# Side-chain changes in a minibinder for archaeal Rpo4

The target was the DNA-directed RNA polymerase subunit Rpo4 from Archaea.

Target sequence: MEIIKQIPINIPEMKGNIDAMKKRDKELNFRAKKVEEYLNNVTKTKTYKELKKELESAGITRLKEKHITLIINILPTDIDSLRTILSGENLTLKQEDLDKIMKIVKKHA

Starting binder: NNSAYVSESEFREAMAELKRLFDENGVSEELQMKIFELLEEDYKYAPARFREVLGDLIRILTQ

Folding the sequences together gives this model.
Amino acid sequence: MEIIKQIPINIPEMKGNIDAMKKRDKELNFRAKKVEEYLNNVTKTKTYKELKKELESAGITRLKEKHITLIINILPTDIDSLRTILSGENLTLKQEDLDKIMKIVKKHA
Amino acid sequence: NNSAYVSESEFREAMAELKRLFDENGVSEELQMKIFELLEEDYKYAPARFREVLGDLIRILTQ
């Protein structure tokens, strides 16, 4: 056990520093918690699980989990945006399938 | 500030700033990774949403 005695300990000053650290920690925890709540609201808008379940149940064989996740995170507002998203993943779907996806997304938007 | 494209350099500068704010405010690495993944997807395909989410996060972390 080694004691470093190069810094004198002033008990009233040390108590003040501890109190300031507790206040700072509360503020940091509060902001981090607000970020977590914000993220939950953003990712849970439009009932993420329900949208995912409907997209999976649409019967679009080439639409994989990664495409579904991307669609849910972006929520494209029109067919052209949806085509752009999927073509960026090298996926070209027929118009019937794109229409299904847009109907599902718009219902949950 | 809405539907305008977000360049790769603008995206990377924004992520670097956000990383500093996350670390300064004690946001866990797990939560940071989820947020970065969301923003990386948005900056290419949904620039208006990217800017909205980024602005909201910065506001939370600096207010």

All structures and binding effects described here were computed, and none was measured.

## Helix 3 and its neighbours

Design 1 made R49L/I60Y/L61W in helix 3 of the starting binder, which served as the first template (the best design so far). That binder had no reliable placement on the target, so the old residues had no assignable partners. Predicted affinity fell. The more hydrophobic variant was not placed reliably either, leaving the drop unexplained.

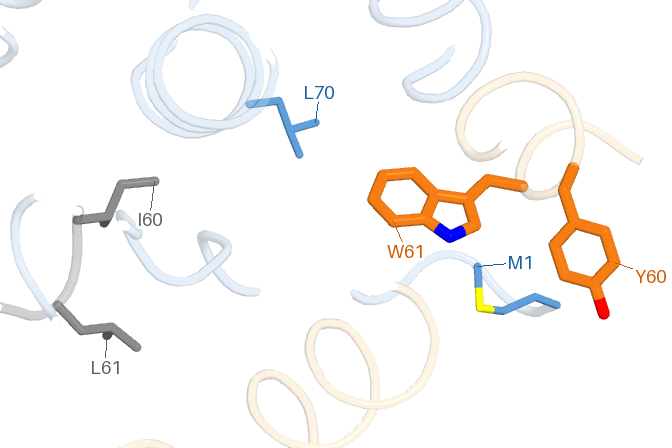
I60Y and L61W with target Met1 and Leu70, the old binder overlaid on the new pose; old side chains are gray, new ones orange and target residues blue. In every panel, a dashed line is a polar contact in that particular model; the text counts only contacts that most of the models share.

Design 2 combined E41D in helix 2 with L61Q, again at positions with no known contacts. Computed binding went down. Shortening the acid and making the leucine polar left the binding mode unresolved, and neither change could be singled out.

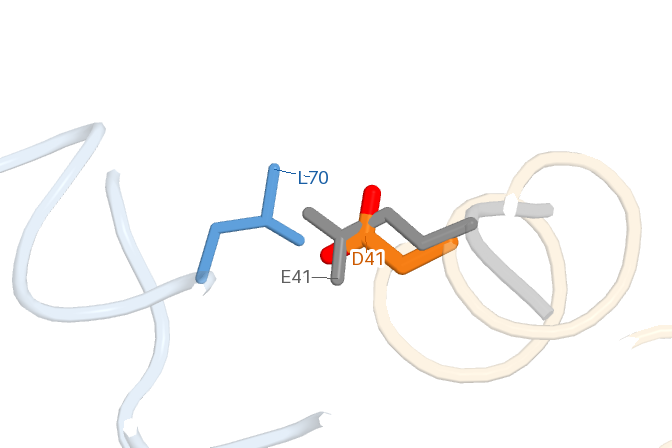
E41D with target Leu70, the old binder superposed on the new pose.

In design 3, N25L made a helix 1 position nonpolar while L61K put a charge on helix 3. Neither original residue had a defined partner. This was expected to be a weaker binder than the template, though its position was too uncertain to say why.

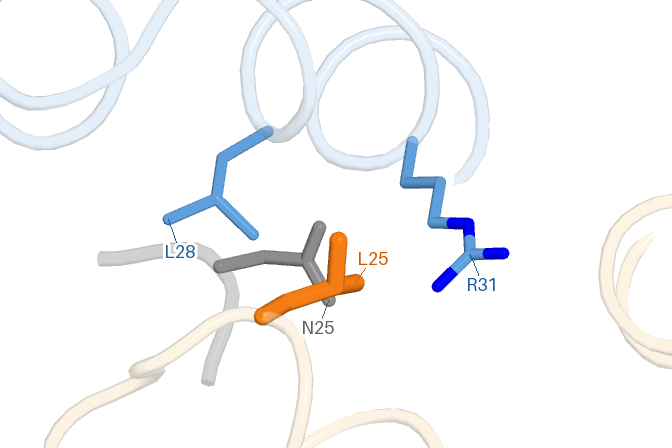
N25L with target Leu28 and Arg31.

Design 4, E52W/D56L/I60Y, replaced two acids and an isoleucine in helix 3, all without established contacts. Predicted affinity decreased. Extra hydrophobic surface generally helps only when it meets a matching patch, and no dependable fit emerged.

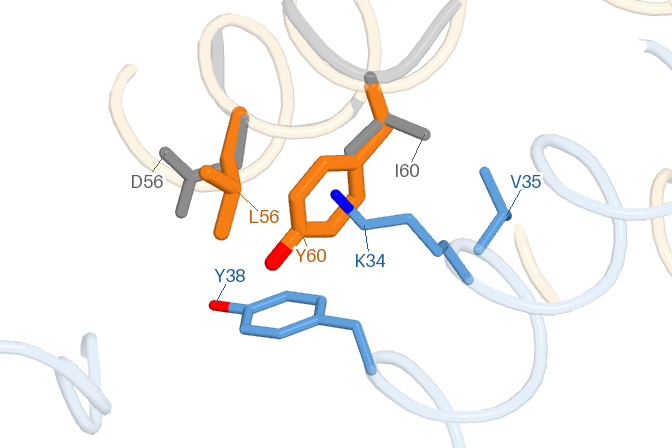
I60Y and D56L with target Lys34, Val35 and Tyr38, the old binder overlaid on the new pose.

Design 5 paired F22P in helix 1 with R49F in helix 3, where the old contacts were likewise unknown. Computed binding dropped, and the placement stayed uncertain. Proline lacks the backbone NH used in helical hydrogen bonds and may have disturbed helix 1, but its effect was not isolated. The starting binder remained the template.

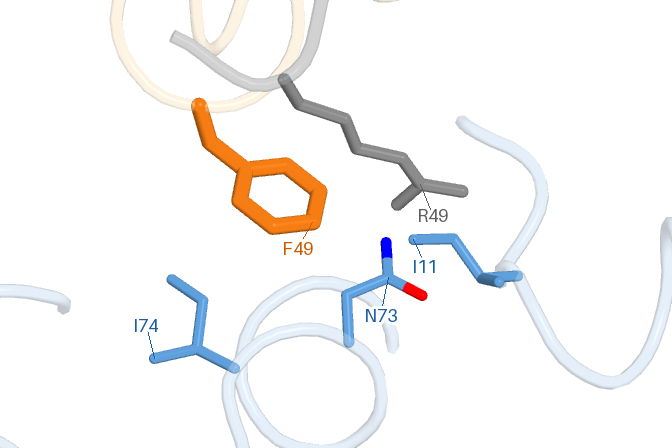
R49F with target Ile11, Asn73 and Ile74, the old binder superposed on the new pose.

## Helix 2

Design 6 carried the single change E41Q, at a helix 2 glutamate with no assignable partner. Predicted affinity rose, and this became the template. The binder now had a defined position, with its Gln41 resting against target Leu70 and hydrogen bonding to target Asn73. Glutamine has the reach of glutamate without the charge, so it probably cost less to bury beside a leucine, while its amide could both donate and accept hydrogen bonds.

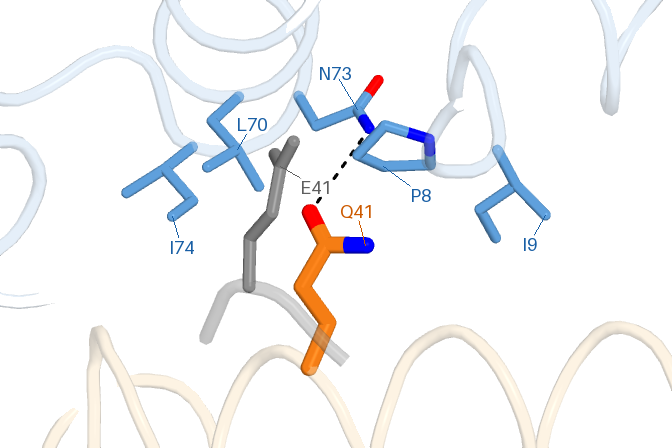
E41Q with target Pro8, Ile9, Leu70, Asn73 and Ile74.

Design 7 introduced E30W/E37Y, exchanging two helix 2 glutamates that had no persistent contact with the target. Predicted affinity was about the same, and the template was kept. Binder Trp30 found no lasting partner, and Tyr37 only grazed target Thr69 and Asn73. The rings apparently buried too little surface to matter.

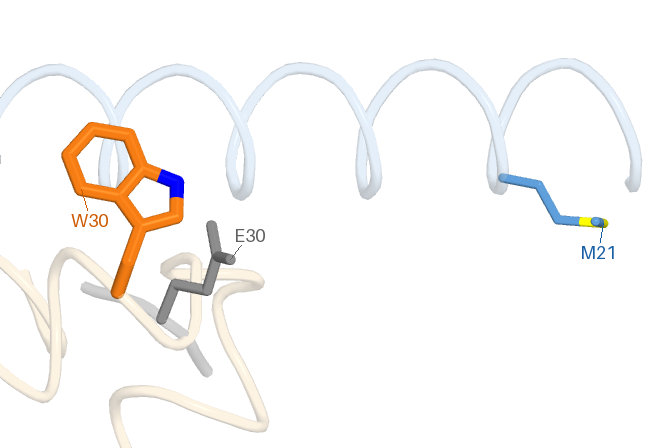
E30W with target Met21.

D42Y, in design 8, replaced another helix 2 acid that did not consistently touch the target. Computed binding went up, making this the new template. Binder Tyr42 packed against target Val42 and Ile74, a nonpolar patch likely to suit an aromatic ring better than a short, charged aspartate.

Nearby contacts shifted too. Binder Leu38 came to rest on target Thr43 and Asn73, while binder Tyr45 left target Ile74 and binder Arg49 lost a hydrogen bond to the backbone of target Asn73. The net benefit may therefore have included some repacking.

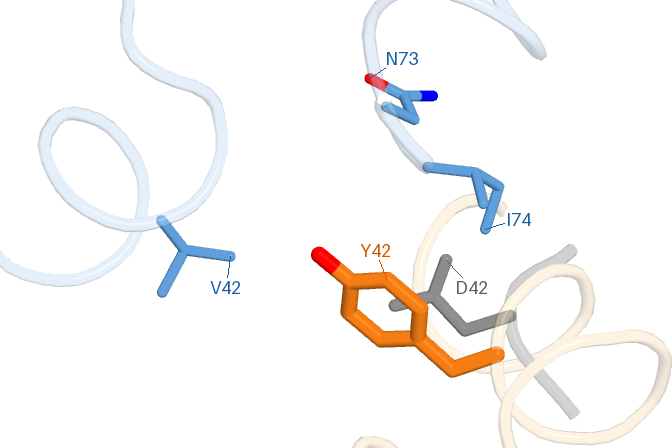
D42Y with target Val42, Asn73 and Ile74.

## Helix 1, the loops and helix 3

Design 9 made E24Q/A46D. Binder Glu24 in helix 1 only brushed target Leu28, and Ala46, in the loop between helices 2 and 3, had no regular partner. Predicted affinity increased, and both changes were carried forward. Gln24 still just brushed Leu28, and Asp46 made no persistent contact in this model. The contacts did not explain the gain, nor could it be assigned to either change.

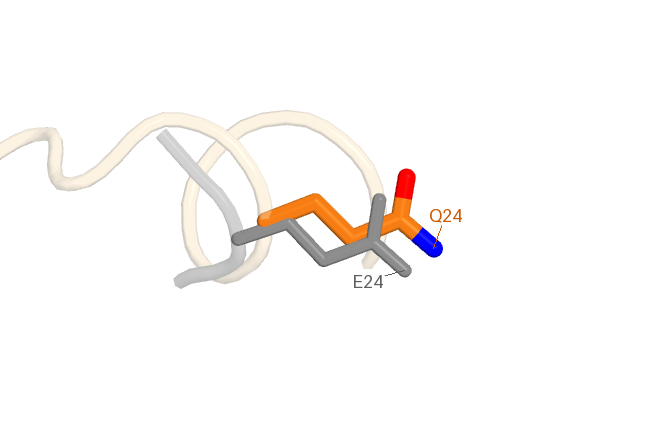
E24Q, with no target residue close enough to be drawn.

Design 10 tested V27L/D56F. Binder Val27, in the loop after helix 1, lay against target Ala32 and Val35. Binder Asp56 in helix 3 both packed on target Tyr38 and hydrogen bonded to it. Computed binding went down, so the template stood.

Leu27 kept the valine's partners, and Phe56 still touched Tyr38 but could not supply the hydrogen bond. Binder Ile60 gained contact with target Val35, whereas binder Asn25 and Val53 lost their packing on target Arg31 and Tyr38, respectively. The missing hydrogen bond was a plausible cause, although the longer leucine could also have shifted the fit.

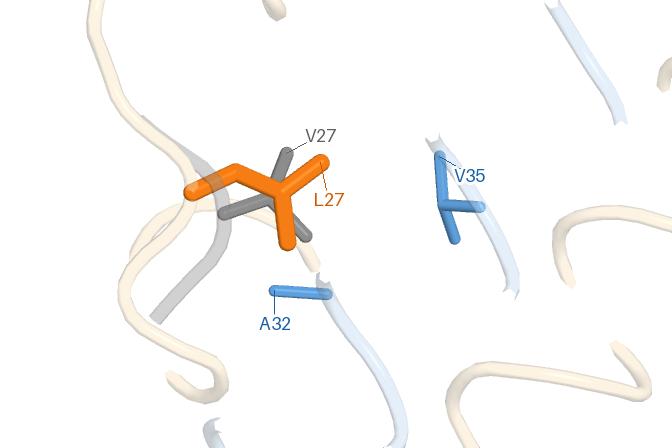
V27L with target Ala32 and Val35.

In design 11, R51K exchanged one basic side chain for another at a helix 3 position with no steady partner. Predicted affinity was essentially unchanged, and the change was not adopted. Lys51 also stayed clear of the target, as fitted the neutral result. A hydrogen bond appeared between binder Tyr45 and the backbone of target Ile85, without evident benefit.

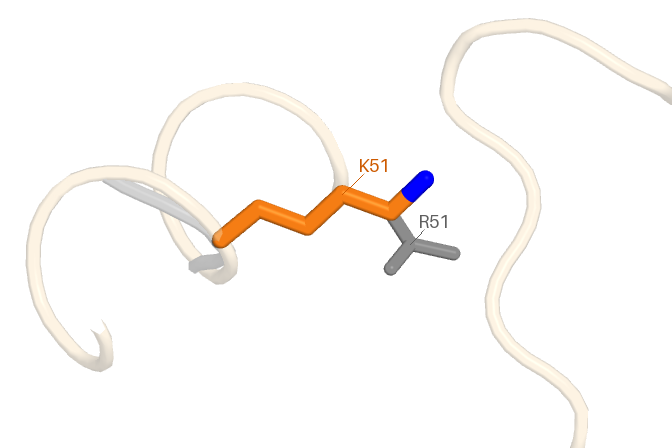
R51K, with no target residue near enough to be shown.

## The faces of helices 2 and 3

Design 12 combined I35T/F50Y/R51K. Binder Ile35 in helix 2 packed on target Leu39, while Phe50 and Arg51 in helix 3 had no sustained contacts. This design was expected to be a stronger binder and became the template.

Thr35, branched like isoleucine but smaller and more polar, still met Leu39. Tyr50 and Lys51 stayed off the target, and binder Asn25 lost its packing on target Leu28. Since R51K alone had made little difference, I35T or F50Y seemed the likelier source of the gain, but the contacts gave no clear explanation.

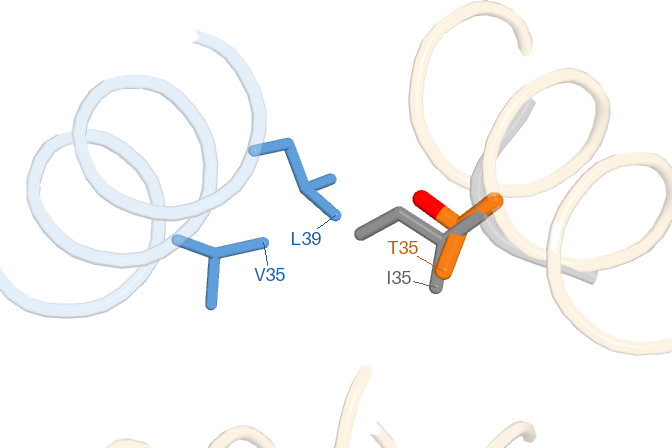
I35T with target Val35 and Leu39.

Design 13 made D46L/I60L/T62W. In the current template, binder Asp46 formed a salt bridge with target Lys44, Ile60 lay against target Lys34 and Tyr38, and Thr62 in helix 3 had no regular contact. Predicted affinity fell sharply, and the design was set aside.

The binder could no longer be placed with confidence. Leucine at 46 could not pair with a lysine's charge, and the different branching at 60 or the bulk at 62 may have added to the loss. Their shares could not be separated.

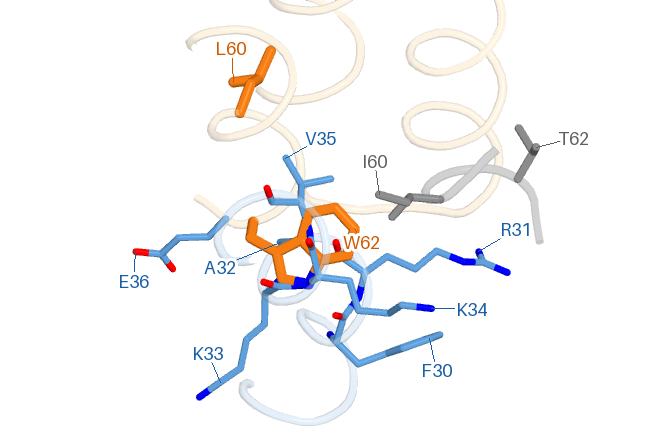
I60L and T62W with target residues Phe30 through Glu36, the variant overlaid on the earlier design's pose.

## The loop before helix 3 and the contacts around target Val35

Design 14 changed only the loop aspartate that paired with target Lys44, through D46P. Computed binding went down steeply, and the template was retained. Pro46 made no salt bridge and only skimmed target Ser81. Binder Gln41 lost its hold on target Leu70 and Asn73, and binder Leu38 also left Asn73.

Earlier templates with alanine at 46 had supported the Gln41 contacts, so the missing charge was probably only part of the reason. A rigid proline directly before binder Pro47 may have reshaped the loop and displaced helix 2.

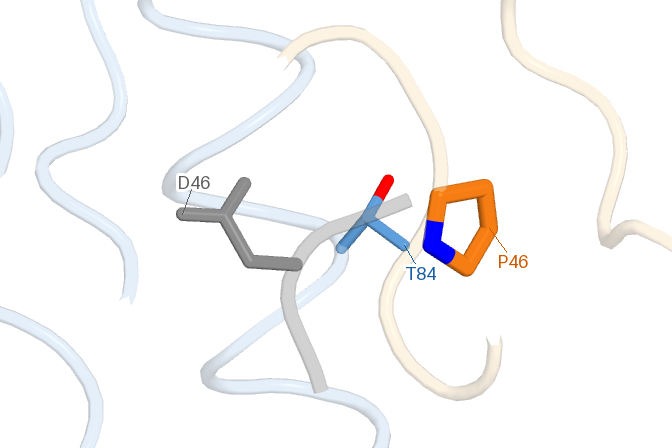
D46P with target Thr84, the old binder superposed on the new pose.

Design 15 introduced F22Y/L38K. Binder Phe22 in helix 1 rested on target Val35, and binder Leu38 in helix 2 on target Asn73. Predicted affinity decreased, and neither change was kept.

Tyr22 still met Val35, while Lys38 packed on target Val42 and hydrogen bonded to target Thr43 and Asn73. Binder Val53 also reached target Val42, but binder Thr35 lost target Leu39. The new hydrogen bonds may not have repaid the cost of taking a charge, or the tyrosine hydroxyl, out of water beside nonpolar residues.

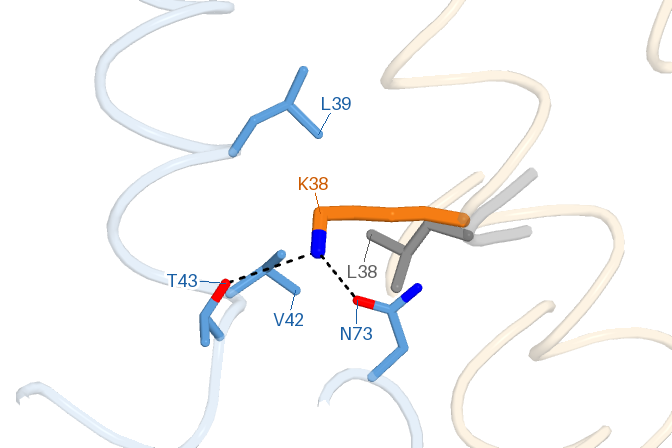
L38K with target Leu39, Val42, Thr43 and Asn73.

Design 16 applied L61R to the helix 3 leucine that packed against target Val35. The result was expected to be a much weaker binder. Arg61 made a backbone hydrogen bond with target Arg31, but it lost the Val35 contact and brought two positive charges close together. Lost hydrophobic packing and charge repulsion probably both contributed.

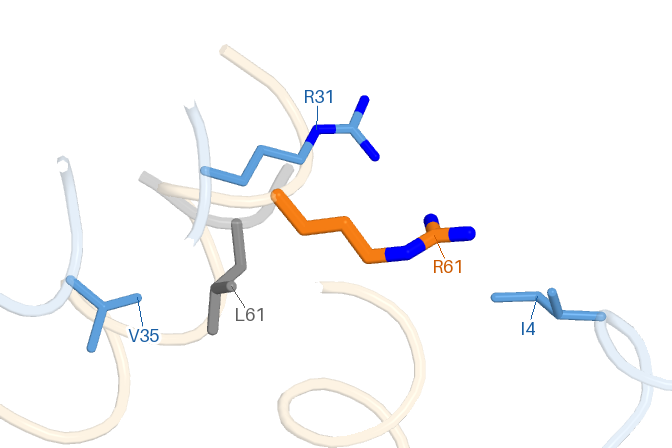
L61R with target Ile4, Arg31 and Val35.

## The complex as a whole

Design 12 was the best overall, carrying E24Q/I35T/E41Q/D42Y/A46D/F50Y/R51K. Its predicted affinity was far above that of the starting binder, and its interface was modelled with confidence.

Final binder: NNSAYVSESEFREAMAELKRLFDQNGVSEELQMKTFELLEQYYKYDPARYKEVLGDLIRILTQ

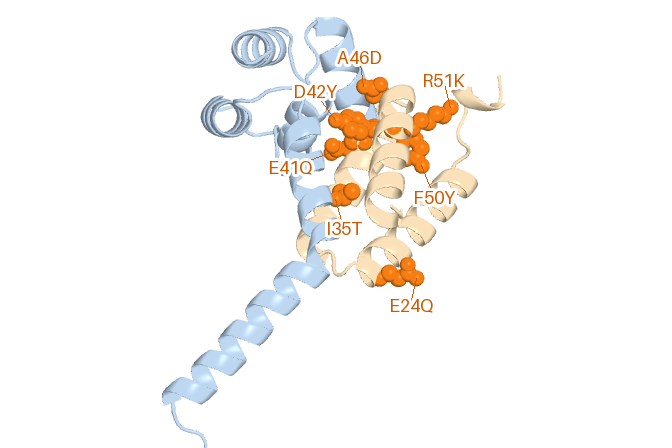
The final complex, with the target pale blue, the binder pale orange and side chains that differ from the start shown as orange spheres.

## What the predictions favored for Rpo4

Along the target helix bearing Val35, Tyr38 and Leu39, the predictions favored mostly nonpolar side chains. Binder Phe22, Leu57 and Leu61 gathered around Val35, binder Val53, Leu57 and Ile60 covered Tyr38, and binder Leu31, Thr35 and Leu57 met Leu39. Binder Val27 sat on target Ala32. Hydrogen bonds completed this patch, from binder Asn25 to target Arg31 and from binder Asp56 to target Tyr38.

In the adjoining patch, single changes supported a neutral amide at binder position 41, facing target Leu70 and Asn73, and an aromatic ring at 42, against target Ile74. Binder Tyr45 packed among target Leu70, Ile74, Ile85 and Gly88, and hydrogen bonded to the backbone of the last two and to Glu89. Opposite charges paired binder Lys44 with target Glu89 and binder Asp46 with target Lys44, while binder Arg49 bonded to the backbone of target Val42. Of these polar partners, only Gln41 and Asp46 were probed by single changes.

The predictions argued most clearly against proline at binder position 46 and a positive charge at 61, beside target Arg31. Lysine at 38 and phenylalanine at 56 were also suspect, though each was tested only alongside another change. Large rings at 30 and 37, which scarcely reached the target, brought no predicted benefit.